Q: What chemical problem does this site on the UspA domain-containing protein from Bacteria division TA06 pose for a nanobody?

A: It combines a greasy, largely helical surface with acidic and basic side chains, so a binder must cover nonpolar patches while accommodating nearby charges. Every structure here, and every gain, loss or tie, is a computational estimate, not a measurement.

Q: I number each chain sequentially, without an antibody scheme.

The target: MTILLALSTTRESKHGVEYALSRAAEADAELVSLFVVDRNIAASLFGQLMDAGFVGEKVGRDLEGTILKDYAARGRRRLEAIASAAGERGIRLRTELVEGNFAEETLRTMEEVGADLIILMRAERSQLSRLLFGSAVNQVRELAICPVEIVEES

The starting nanobody: QVQLQESGGGLVQPGGSLTLSCAASGYTDNLIFMGWFRQAPGKENEGVAAITVDVGTPTYADSVKGRFTISRDNAKDTVYLRMNSLKPEDTAIYYCASVDWDDDEYRIKIYWGQGTQVTVSS

The binder's CDR3 residue Ile108 lies against target Leu45 and Gln48, with a backbone hydrogen bond to Gln48. What is the expected effect of Ile108→Phe?

A: It is expected to diminish binding, so the starting design remains the running best. The mutant cannot be placed reliably; perhaps the ring is too bulky beside this helix.

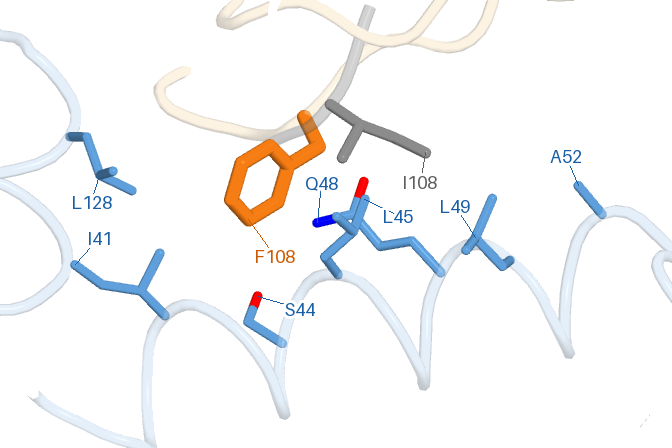
Ile108→Phe near target Leu45, Gln48 and Leu49, with the old side chain gray, the new one orange and target residues blue. Here and below, any dashes link polar atoms that lie close in one sampled model; the discussion ignores those that don't recur across predictions.

Q: In CDR1, the binder's Ile32 touches target Leu45 and Ile67. Would Ile32→Trp outcompete the running best?

A: Yes, plausibly it would, and it becomes the running best. Tryptophan keeps those contacts and reaches target Asp70, Tyr71 and Arg74. Its broad ring probably covers enough surface to offset losing the binder's Thr52 hydrogen bond to Asp70 and its Asp54 salt bridge to Arg74.

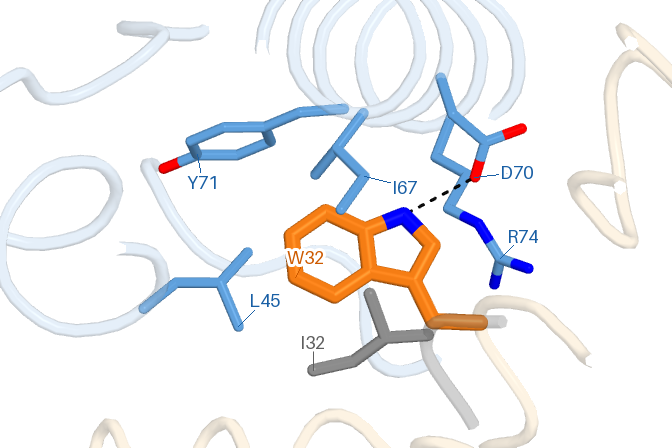
Ile32→Trp with target Leu45, Ile67, Asp70, Tyr71 and Arg74.

Q: In CDR3, Trp101 meets target Ile41 and Leu45. The binder's Tyr106 meets target Ile41 and Leu128, and its backbone bonds to Ser44 and Gln48. Does Trp101→Phe/Tyr106→Glu leave binding unchanged?

A: No, predicted binding goes up, and both edits are carried forward. Phe101 keeps the same nonpolar partners, while Glu106 retains Ile41 and the Gln48 bond. The contacts don't explain the gain, and neither edit can be credited alone.

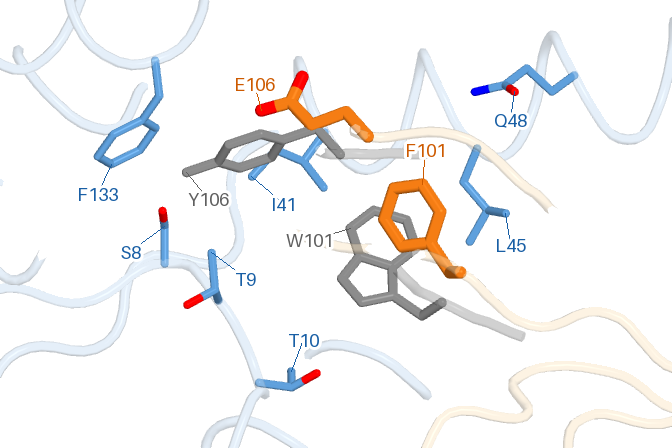
Trp101→Phe/Tyr106→Glu near target Ile41, Leu45 and Gln48.

Q: The binder's Trp32 now touches target Thr10, Leu45, Tyr71 and Arg74. Does the reversal Trp32→Ile reduce affinity?

A: Yes, predicted affinity drops sharply, so tryptophan stays. Isoleucine reaches only target Leu45 and Ile67, the binder shifts, and its Leu31 loses a backbone bond to target Arg74. This suggests that the large ring helps hold CDR1 in place.

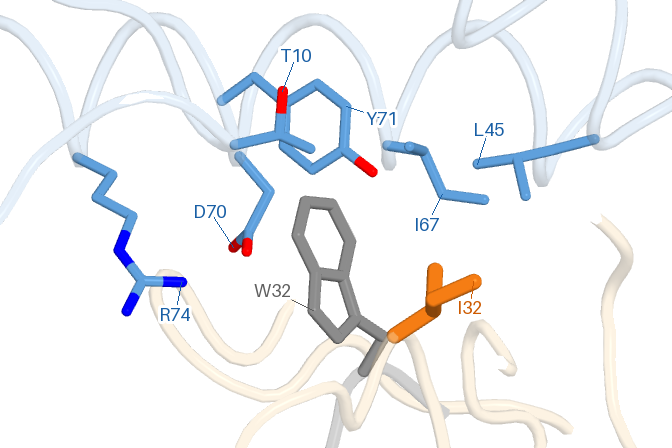
Trp32→Ile with target Thr10, Leu45, Ile67, Tyr71 and Arg74.

Q: In CDR2, Ala50 touches target Phe54, and Val55 rests against target Asp70, bonding to it through the backbone. How would Ala50→Ser/Val55→Thr change the interaction?

A: It likely wouldn't, and the pair is not adopted. Ser50 still touches Phe54, and Thr55 adds a hydrogen bond to Asp70. That bond may merely replace one with water.

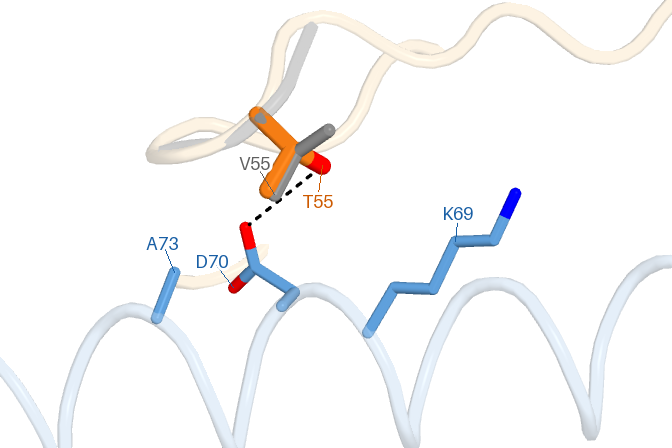
Val55→Thr beside target Lys69, Asp70 and Ala73.

Q: The binder's Thr52 contacts target Thr66 and Asp70, and its Val99 contacts target Leu49 and Phe54. What consequence does Thr52→Gln/Val99→Leu have?

A: Modelled binding becomes much weaker, and the running best stands. No dependable placement emerges. Both side chains grow and may crowd the interface, though either could be responsible.

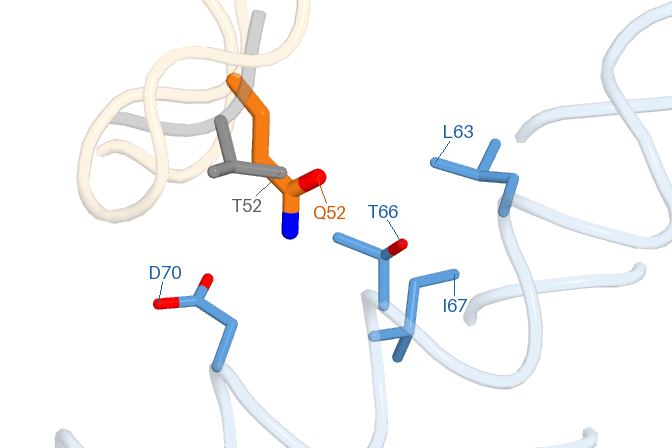
Thr52→Gln near target Leu63, Thr66, Ile67 and Asp70.

Q: The binder's Gly35 just grazes target Phe54. What should I expect from Gly35→Met?

A: It is expected to diminish binding greatly, so glycine stays. Methionine only brushes target Val55, the binder shifts, and its Ala50 and Ala97 lose contact with Phe54. Glycine probably leaves room for that target ring.

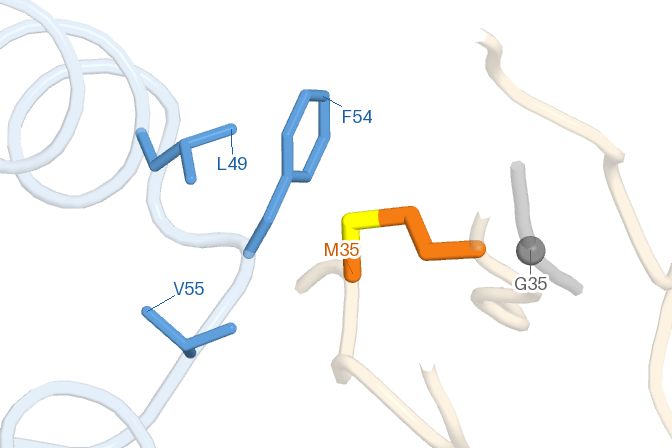
Gly35→Met near target Leu49, Phe54 and Val55.

Q: The binder's Trp32 spans target Thr10, Leu45, Tyr71 and Arg74, while its Ile108 meets target Gln48 and Leu49. Would Trp32→Tyr/Ile108→Tyr outcompete the running best?

A: No, plausibly it would lose by a wide margin, and it is set aside. Its position on the target is uncertain. The result fits the earlier setback with a ring at 108, but the smaller ring at 32 may contribute too.

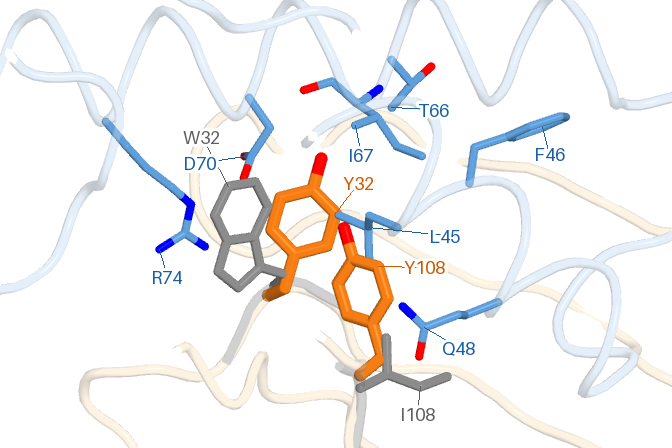
Trp32→Tyr/Ile108→Tyr, laid onto the earlier design's pose, near target Leu45, Gln48, Ile67 and Arg74.

Q: The binder's Asp104 forms salt bridges with target Arg11 and Arg125 and a backbone bond to Ser129. With Trp32 starting from the same contacts, does Trp32→Val/Asp104→Gly leave binding unchanged?

A: No, predicted binding goes down, and neither edit is kept. Val32 touches only target Leu45, and Gly104 scarcely reaches Ser129. Lost surface and lost charge pairing could both matter.

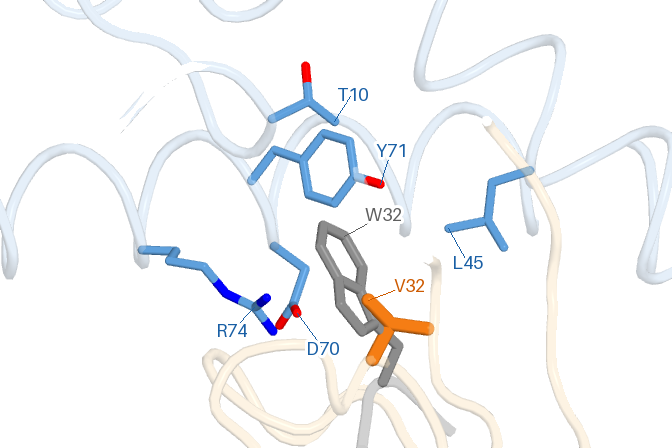
Trp32→Val with target Thr10, Leu45, Tyr71 and Arg74.

Q: In CDR2, Asp54 touches target Arg74, pairs with Arg77 and bonds through its backbone to Asp70, whose like charge is close. Trp32 still adjoins target Leu45 and Tyr71. Does Trp32→Ile/Asp54→Ser reduce affinity?

A: Yes, predicted affinity falls steeply, leaving the running best in place. No trustworthy arrangement is found. Serine cannot form the salt bridge, but isoleucine at 32 is already very costly alone, so serine's share is unknown.

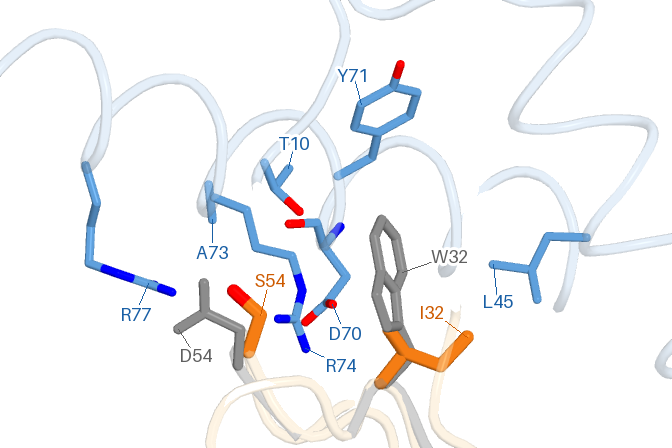
Trp32→Ile/Asp54→Ser, laid onto the earlier design's pose, near target Leu45, Asp70, Arg74 and Arg77.

Q: The binder's Asp104 engages target Arg11, Arg125 and Ser129. How would Asp104→Pro change the interaction?

A: It would be expected to weaken it, so aspartate stays. Proline touches target Ile41 instead, and the binder's Asp103 and Glu105 lose hydrogen bonds to target Thr10 and Ser126. Like glycine, proline removes the charge and may alter the loop's shape.

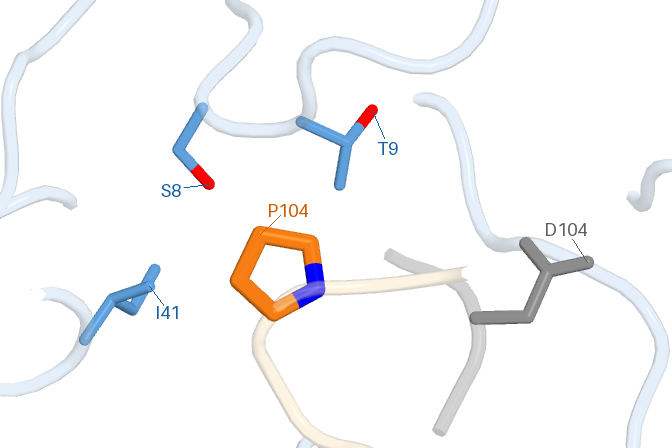
Asp104→Pro, with the old binder laid onto the new pose, near target Ser8, Thr9 and Ile41.

Q: The binder's Thr57 leans on target Thr66. What consequence does Thr57→Ser have?

A: Essentially none is predicted, and threonine is retained. Serine keeps that contact, although the binder's Ala97 loses touch with target Phe54. The methyl group appears dispensable.

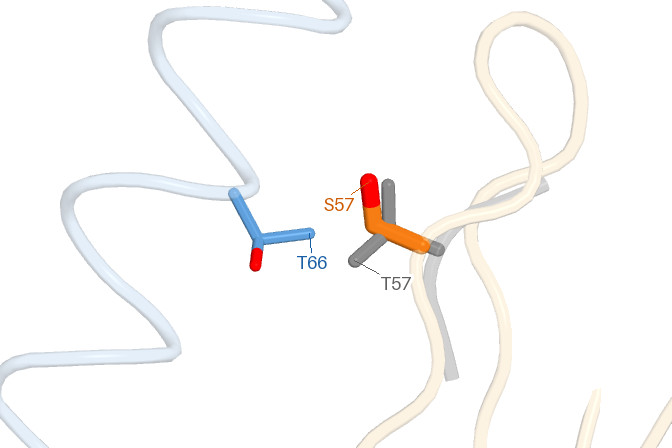
Thr57→Ser beside target Thr66.

Q: The binder's Phe101 covers target Ile41 and Leu45, and its Trp32 also meets Leu45, along with Thr10, Tyr71 and Arg74. What is the expected effect of Trp32→Tyr/Phe101→Leu?

A: Binding is expected to diminish greatly, and the pair is dropped. The complex cannot be modelled with confidence. Shrinking both side chains may leave Leu45 poorly covered, but neither edit is tested alone.

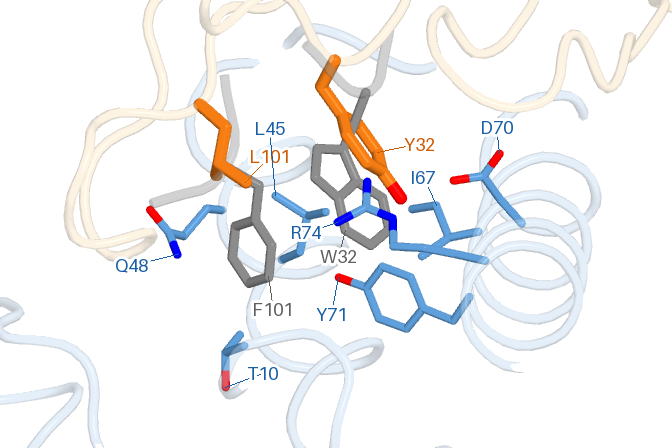
Trp32→Tyr/Phe101→Leu near target Thr10, Leu45, Tyr71 and Arg74.

Q: The binder's Asp54 pairs with target Arg77 and touches Arg74, close to the negative Asp70. Would Asp54→Glu outcompete the running best?

A: Yes, plausibly it would, and it becomes the running best. Glutamate keeps the salt bridge and the backbone bond to Asp70, and lies along target Ala73, Arg74 and Arg77. The extra methylene seems to add contact while carrying the charge clear of Asp70.

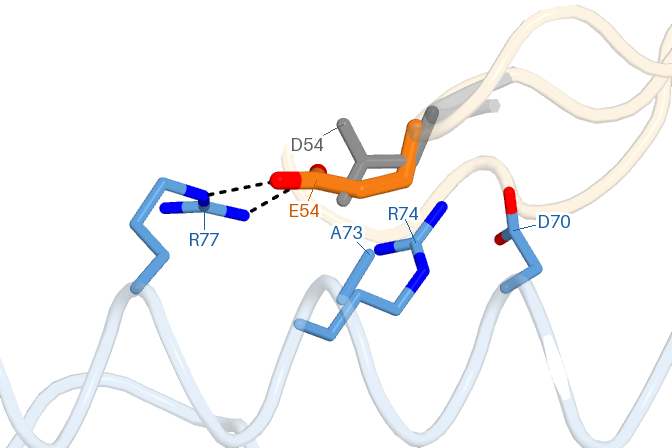
Asp54→Glu with target Asp70, Ala73, Arg74 and Arg77.

Q: The binder's Trp32 now rests against target Leu45, Tyr71 and Arg74. Does Trp32→Glu leave binding unchanged?

A: No, predicted binding goes down a long way, so tryptophan stays. Glutamate forms a salt bridge with Arg74, but sits near the like charge of target Asp70 and gives up Leu45 and Tyr71. The ion pair apparently cannot replace the ring's broad contact.

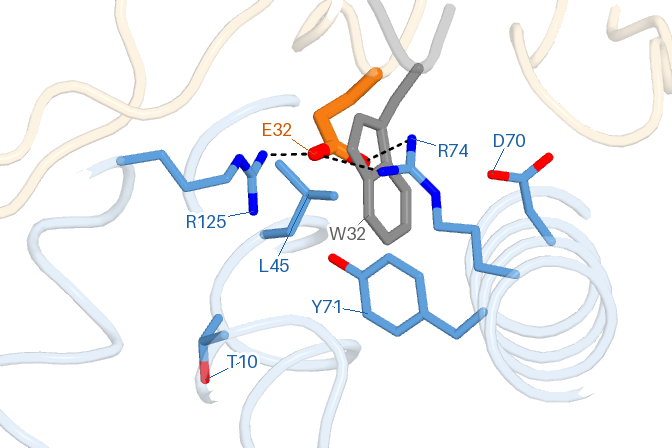
Trp32→Glu near target Leu45, Asp70, Tyr71 and Arg74.

Q: Which design is best overall?

A: The one carrying Ile32→Trp/Asp54→Glu/Trp101→Phe/Tyr106→Glu. It is predicted to bind far better than the start, with a confidently modelled interface.

Its sequence: QVQLQESGGGLVQPGGSLTLSCAASGYTDNLWFMGWFRQAPGKENEGVAAITVEVGTPTYADSVKGRFTISRDNAKDTVYLRMNSLKPEDTAIYYCASVDFDDDEERIKIYWGQGTQVTVSS

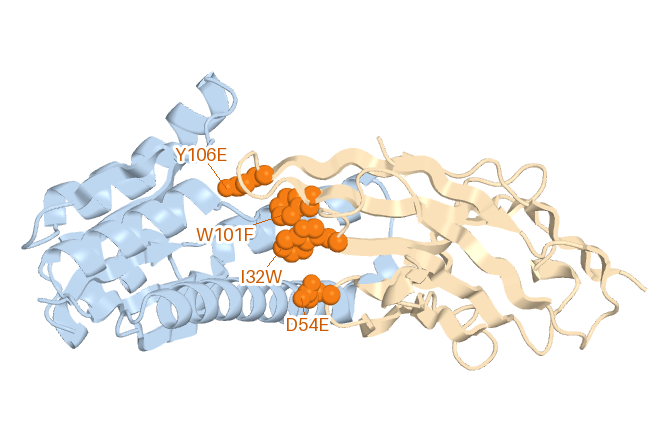
The final complex, with the target pale blue, the binder pale orange and side chains that differ from the start as orange spheres.

Q: What does this target want from a binder?

A: The predictions favor a nonpolar center flanked by acids. Binder position 32 does best with tryptophan, spanning target Leu45, Tyr71 and Arg74. The binder's Phe33 and Val99 meet target Leu49 and Phe54, its Phe101 covers target Ile41 and Leu45, and its Gly35 appears to leave needed space.

Around that center, they favor glutamate at binder position 54 for target Arg77, aspartate at 104 for target Arg125, and isoleucine at 108 beside target Gln48. Small polar swaps at 50, 55 and 57 look neutral.

They disfavor smaller or acidic residues at 32, bulk at 35, rings at 108, proline at 104, and enlarging 52 and 99 together.